User: A phenylalanine sits on a helix of my target, among a run of acidic residues. The target is a HicB-like antitoxin domain-containing protein from Pseudomonadota, and the binder is a nanobody.

Target: MRYAIVIERAGNNFSGYVPDLPGCVATGATVEETETELLSAIQFHLEGLREDGVAAPAAESIVEYVFVPAQPCAPGDAPQAARP

Starting nanobody: DVQLVESGGGLVNPGGSLRLSCAASGRTFSELRFGWFRQAPGKEREFVVAIGRSGFRFDAVSLEGRFTISRDNAKNTVYLQINSLRPEDTAVYYCASRIRFSYGSFPFEIGWDYWGQGTLVTVSS

Here is the predicted structure of the unmutated complex.
């Protein structure tokens, strides 16, 4: 089973969360450490749900990167000399 | 309505071992989840380990497995075994507890409802 994770810079370290498991979070000094901490946090979270007889949420989230084309300046602003 | 009392702190030599205890009362022990935090001088309190109702454990990776939590339901007591002690392990160690599992963050203080007074562990040369 695979859960999506999201890792973000948080000041001088990293934090991560699991979109399908609200409240399942971890931190680390590096992205790699944060991934390792998140794996442990997921396992602990799922065991806690099992202990309470609660079904684990389905791993439904999909995380994608999309290409965002360059955009002109916002409407209504004074024109700028350069465009992307 | 949960009371936690830590004990077992003291002065130890580097490379040694120490076992801390946390006696819990006020609610049925099997309903409780437990964790250990520590606060070194001049630092913020940090997460060490946690244990669920069934005994499943979550360890901070940075501590390299030197810290082992356990629970004894017959004695209403949680333990922290600390091995290969280093001077940087010098801190006040806090037992924490919670009832609800699926809410709050386990590595952060906000995720824990009940706290003990702490027990001092000093590692000297």
């Amino acid at each position: 089973m695979r859960y999506a994770i999201v890792i973000e810079r948080a000041g001088n370290n990293f934090s991560g969360y699991v979109p399908d498991l609200p409240g399942c979070v971890a931190t680390g000094a590096t992205v790699e450490e944060t991934e390792t901490e998140l794996l442990s946090a997921i396992q602990f979270h799922l065991e806690g749900l099992r202990e309470d007889g609660v079904a684990a949420p389905a791993a439904e989230s999909i995380v994608e990167y999309v290409f965002v084309p360059a955009q002109p300046c916002a409407p209504g602003d004074a024109p700028q000399a350069a465009r992307p | 309505d949960v009371q936690l009392v830590e004990s077992g702190g003291g002065l130890v030599n580097p490379g040694g071992s120490l076992r801390l205890s946390c006696a819990a009362s006020g609610r049925t022990f099997s309903e409780l989840r437990f964790g250990w935090f520590r606060q070194a001088p001049g630092k913020e309190r940090e997460f060490v380990v946690a244990i669920g109702r069934s005994g499943f454990r979550f360890d901070a990776v940075s501590l390299e497995g030197r810290f082992t939590i356990s629970r004894d339901n017959a004695k209403n007591t949680v333990y922290l075994q600390i091995n290969s002690l280093r001077p940087e392990d010098t801190a006040v160690y806090y037992c924490a507890s919670r009832i609800r599992f699926s809410y709050g963050s386990f590595p952060f203080e906000i995720g824990w409802d009940y706290w003990g007074q702490g027990t001092l562990v000093t590692v000297s040369s």

How do they meet?

Model: That phenylalanine is F44, numbering each chain sequentially rather than by an antibody scheme. The binder's A50, F56, F58, F101 and F106 surround it. Further along the helix, the target's E47, E51 and D52 meet the binder's R33, R53 and S54, while binder F108 rests on the strand carrying target V25 and T27. Every structure and outcome here is a computer prediction, not a measurement.

User: What happens with I51V in CDR2 and S105R in CDR3?

Model: Predicted binding is weaker, so the starting design remains the running best. Originally, I51 only grazes the target's F44, and S105 its G23 and V25. The mutant cannot be placed reliably on the target. Arginine may be too bulky there, but either mutation could be responsible.

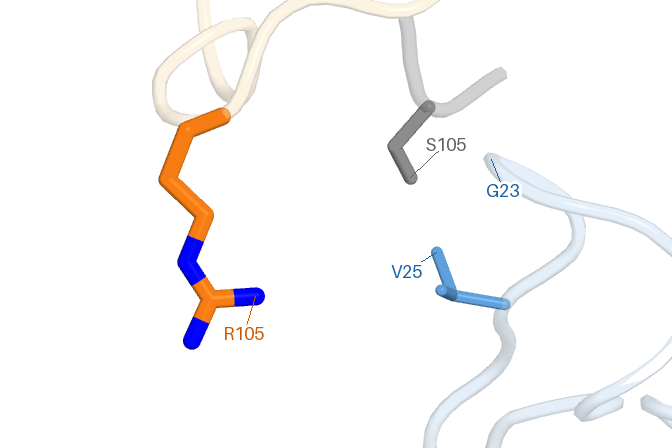
S105R near target G23 and V25, with the mutant laid onto the earlier pose, the old side chain gray, the new one orange and target residues blue. Each close-up shows one of several predicted models, with close polar atoms joined by dashes; the text counts only contacts that most of the models share.

User: And Y103G with P107I, both in CDR3?

Model: Predicted affinity increases greatly, and this becomes the running best. P107 only brushes the target's V25, whereas I107 lies against V25 and A26. Position 103 has no stable contact before or after, and framework V61 loses target T36. Hydrophobic cover for the strand is a plausible cause, though glycine may also help by freeing the loop.

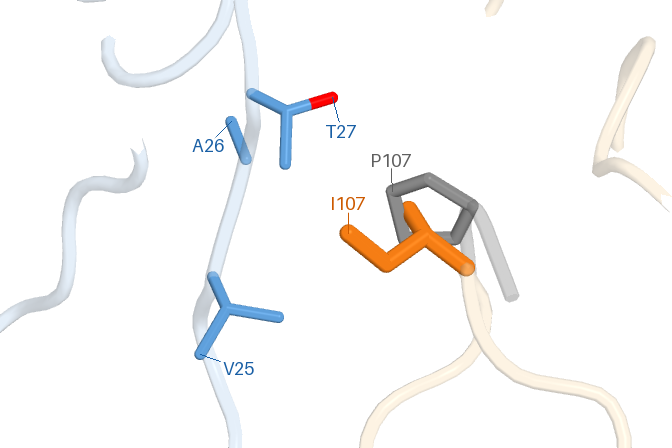
P107I beside target V25, A26 and T27.

User: What about R53H in CDR2 with G103I?

Model: The pair is predicted to be damaging and is dropped. H53 keeps a backbone hydrogen bond to the target's E51, but loses arginine's salt bridge to D52 and its hydrogen bond to the E51 backbone. Mostly neutral histidine probably suits this acidic patch less well. I103 finds no lasting contact, though it could affect the loop's shape.

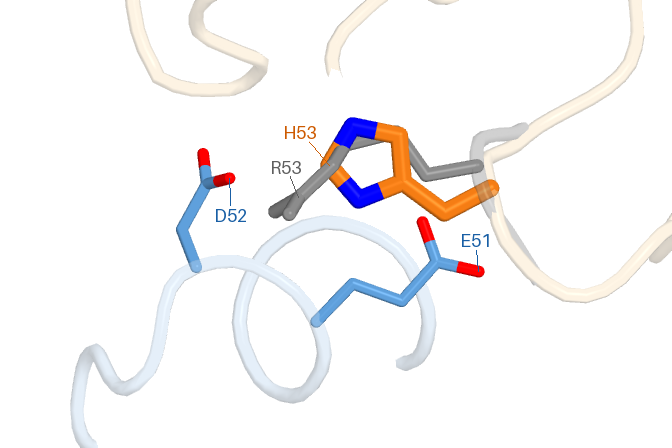
R53H beside target E51 and D52.

User: How do R100Y and S105G fare in CDR3?

Model: Predicted binding is essentially unchanged, and the running best stands. Arginine and tyrosine at 100 both just skim the target's D52. G105 stays at the edge of target G23, losing serine's faint touch on V25. Neither original side chain seems to contribute much.

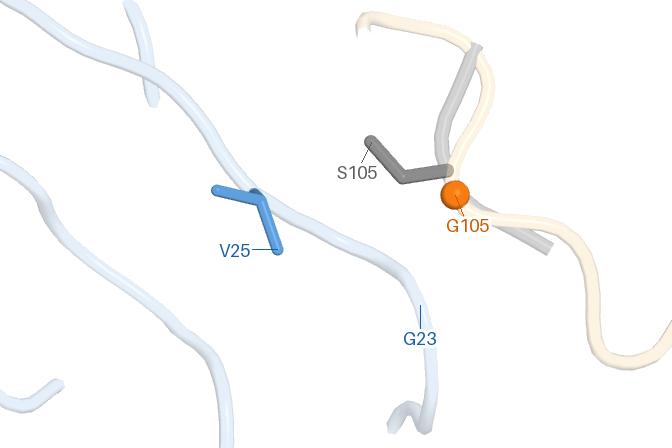
S105G near target G23 and V25.

User: What does G52K in CDR2 do alongside F101N in CDR3?

Model: Predicted affinity decreases sharply, so neither is kept. K52 reaches the target's F44, E47, G48 and E51, where glycine made little contact. N101 hydrogen-bonds to the backbone of target H45 but gives up phenylalanine's contacts with F44 and L49. Burying a charge and a polar amide on this hydrophobic face is probably costly, though their shares cannot be separated.

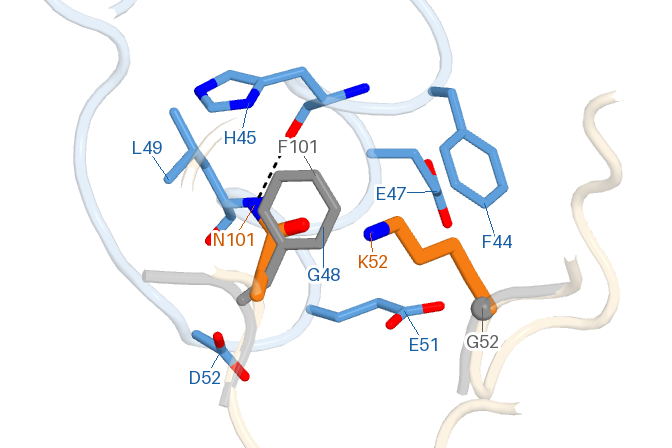
F101N and G52K among target F44, H45, E47, G48, L49, E51 and D52.

User: And R33K in CDR1 with R57T in CDR2?

Model: This mutant has weaker predicted binding and is set aside. R33 forms salt bridges with the target's E51 and D52 and hydrogen-bonds to the G48 backbone; lysine retains only the bridge to D52. Position 57 hardly meets target F44 either way. The likelier cause is losing arginine's broad guanidinium group, which can engage several partners at once.

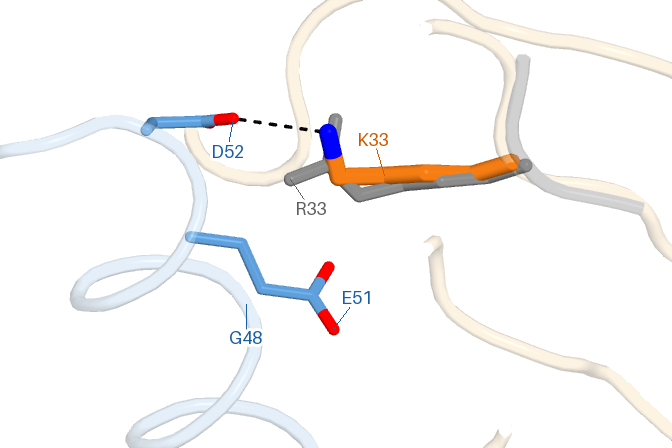
R33K beside target G48, E51 and D52.

User: What about G52L alone?

Model: It is predicted to be advantageous and joins the running best. Leucine fills the space glycine left, nestling against the target's F44, E47, G48 and E51. Binder R53 and S105 also gain contact with target E51 and G23, respectively. Lysine reached the same residues as leucine, which suggests that the space favors a nonpolar occupant.

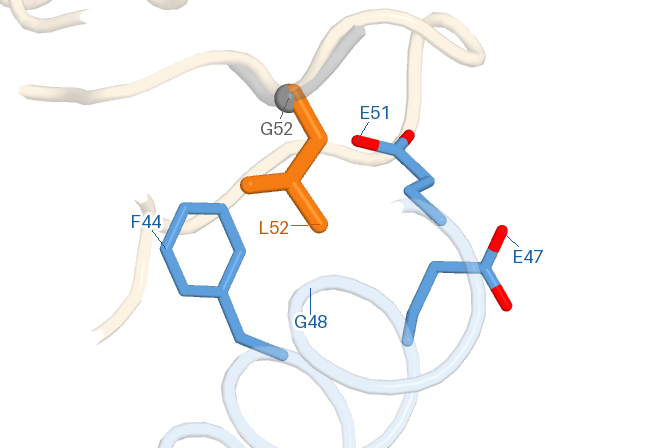
G52L against target F44, E47, G48 and E51.

User: And L52K with F108V in CDR3?

Model: Predicted binding is far weaker, and both are discarded. The mutations replace the leucine against the target's helix and shrink the ring resting on its V25. No trustworthy pose emerges, so the new contacts are unknown. Lysine at 52 has now appeared in two large losses, though never by itself.

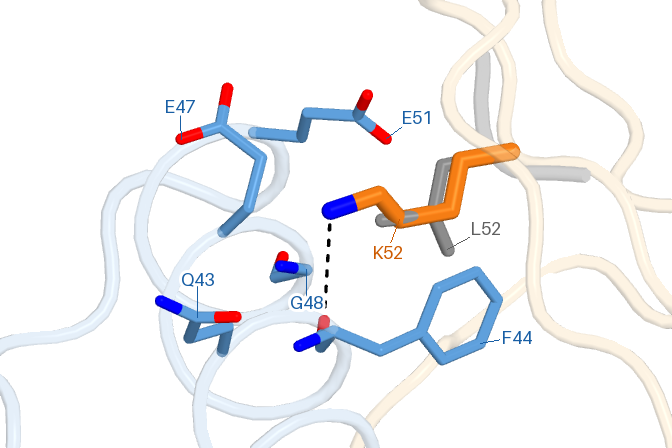
L52K near target Q43, F44, E47, G48 and E51.

User: What does F106D do in CDR3?

Model: It is predicted to be tolerated, without displacing the running best. F106 leans on the target's A41 and F44. Aspartate instead hydrogen-bonds to H45 and pairs its backbone with that of G23, while binder S105 lets go of G23. The new polar contacts may offset the lost packing.

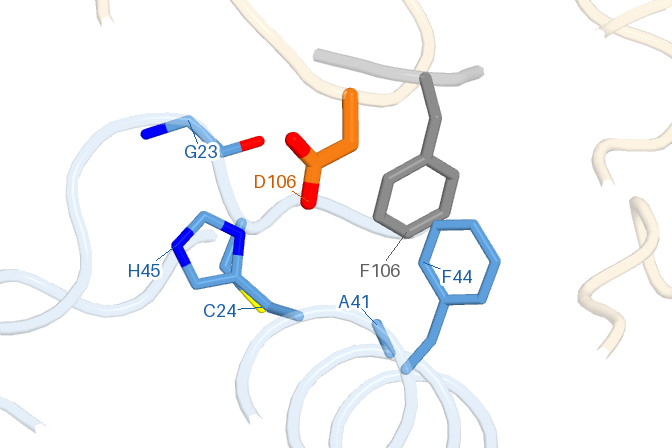
F106D among target G23, C24, A41, F44 and H45.

User: How about F58V in CDR2 with F106L?

Model: Predicted affinity decreases steeply, and the mutant is not kept. Both smaller side chains still reach the target's F44, and V58 keeps S40, but both lose A41. Binder S105 also loses its hydrogen bond to target G23. Shrinking both rings may leave a hollow over A41 with little to compensate.

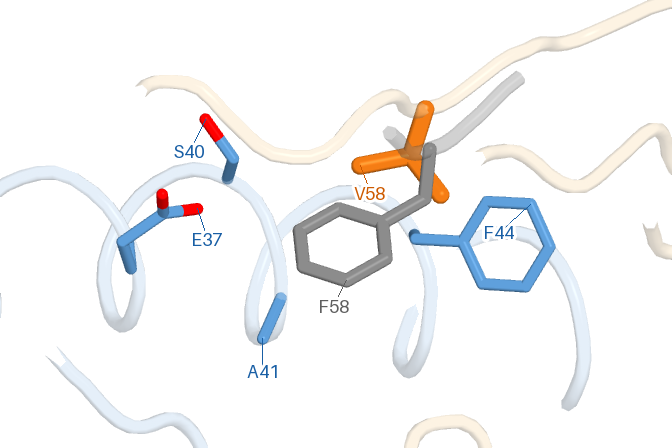
F58V beside target E37, S40, A41 and F44.

User: And F56L in CDR2 with R100S?

Model: Predicted binding holds about level, so the running best stays. L56 keeps the target's F44 and E47 but loses Q43, and S100 is as marginal to D52 as arginine was. An aromatic ring at 56 appears dispensable.

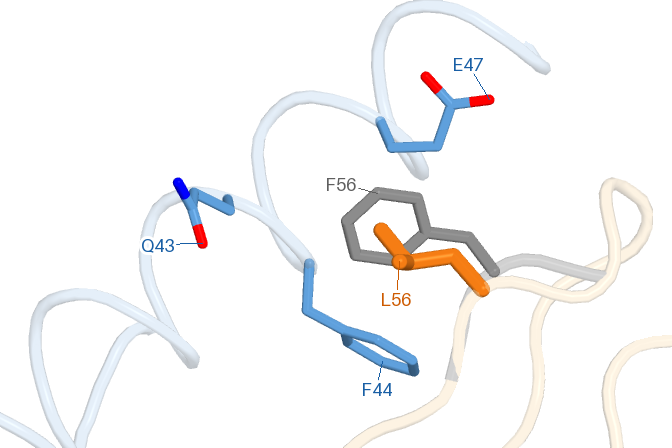
F56L beside target Q43, F44 and E47.

User: What about F56T with F101L?

Model: Together they are predicted to be damaging, and neither is carried forward. T56 holds only the target's E47, losing Q43 and F44. L101 keeps H45, G48 and a backbone hydrogen bond to D52, but it too loses F44. Uncovering F44 from both sides may explain the decline.

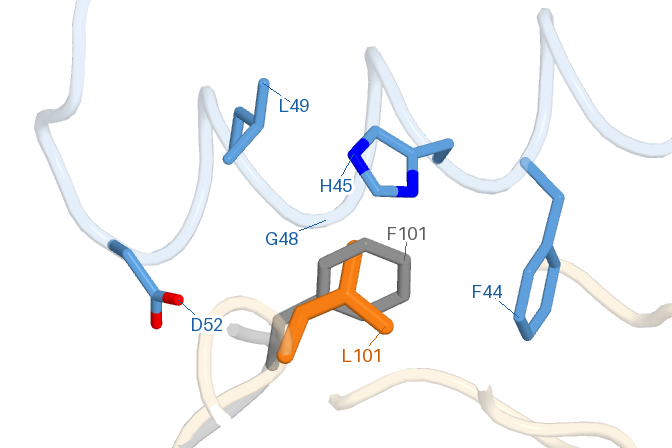
F101L among target F44, H45, G48, L49 and D52.

User: How do I51M and S54D fare in CDR2?

Model: There is little change in predicted affinity, and the running best is retained. M51, like isoleucine, only grazes the target's F44. D54 gives up serine's side-chain hydrogen bonds to E47 and E51 and puts a negative charge near both, but gains a salt bridge to target R50. These effects may roughly cancel.

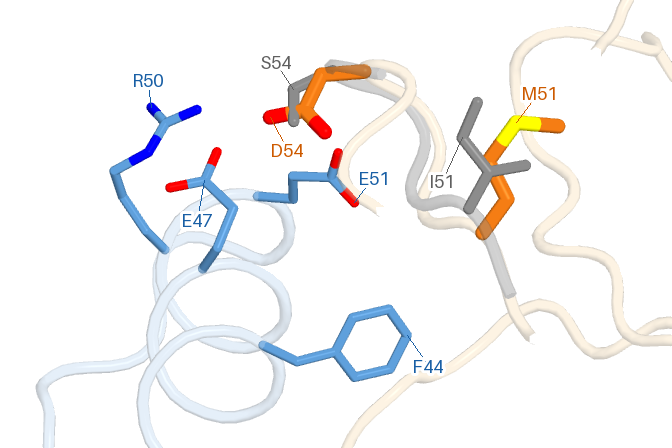
S54D and I51M near target F44, E47, R50 and E51.

User: And R57T with F101V?

Model: Predicted binding is stronger, making this the running best. V101 keeps the target's H45 and G48 and adds L49, while losing F44 and the backbone hydrogen bond to D52. Binder S105 settles against target V25, and T57 remains peripheral. Compact valine may fit this part of the helix better, but the contacts do not settle which mutation helps.

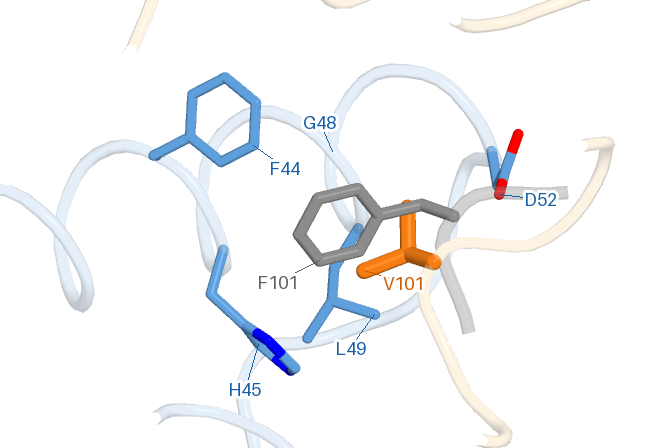
F101V among target F44, H45, G48, L49 and D52.

User: What happens with F56K and F58R?

Model: The pair is predicted to be tolerated but is not adopted. K56 preserves the contacts with target Q43, F44 and E47. R58 keeps A41 and F44, loses E37 and S40, and hydrogen-bonds to the V25 backbone. Their long aliphatic stems can apparently stand in for the rings.

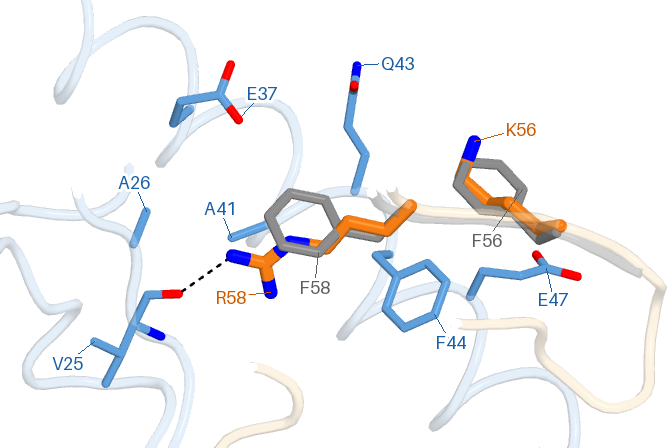
F58R and F56K among target V25, A26, E37, A41, Q43, F44 and E47.

User: And G104L in CDR3?

Model: Predicted affinity stays about the same, as does the running best. Leucine, like glycine, only skims the target's G23, so the added bulk seems to find little use. Binder G103 gains a backbone hydrogen bond with target P22, without evident benefit.

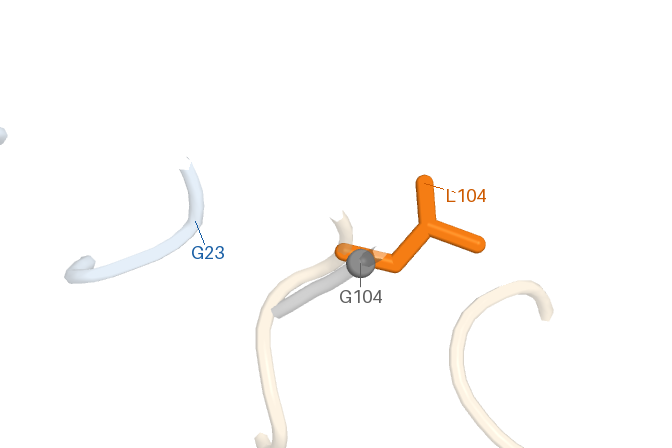
G104L near target G23.

User: Which design is best overall?

Model: The one carrying G52L, R57T, F101V, Y103G and P107I. Its predicted binding is far stronger than the starting design's, and its interface is modelled with confidence.

Final nanobody: DVQLVESGGGLVNPGGSLRLSCAASGRTFSELRFGWFRQAPGKEREFVVAILRSGFTFDAVSLEGRFTISRDNAKNTVYLQINSLRPEDTAVYYCASRIRVSGGSFIFEIGWDYWGQGTLVTVSS

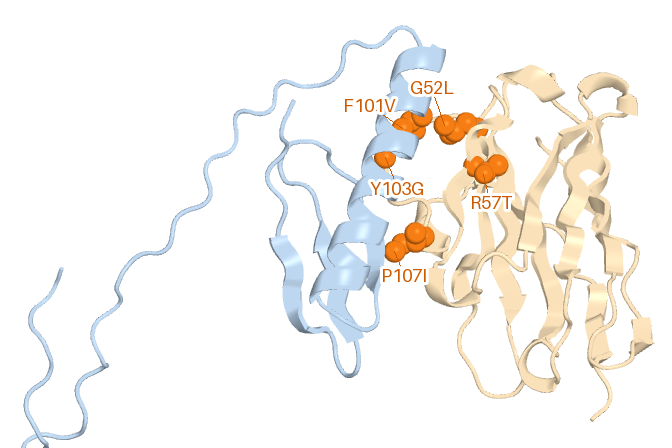
The final complex, with the target pale blue, the binder pale orange and side chains that differ from the start as orange spheres.

User: So what does this target want from a binder?

Model: The predictions favor nonpolar cover around the target's F44 and G48. Leucine at binder position 52 has the clearest support, since it helps on its own. Positions 56 and 58 accept rings or long charged side chains that still reach F44, and 106 accepts phenylalanine or a hydrogen-bonding aspartate. Valine at 101 and isoleucine at 107, each introduced with another mutation, cover the target's H45 to L49 stretch and its V25 strand, where binder F108 also rests.

At the target's acidic E51 and D52, the predictions favor arginines at binder positions 33 and 53, with S54 hydrogen-bonding nearby. Positions 100 and 104 look permissive.

They argue against lysine at 52, asparagine at 101, arginine at 105, replacing R33 or R53, and shrinking F108. Trimming 58 and 106 together, or 56 and 101 together, also looks unfavorable. All these warnings come from paired mutations, so the blame on any single residue is an inference.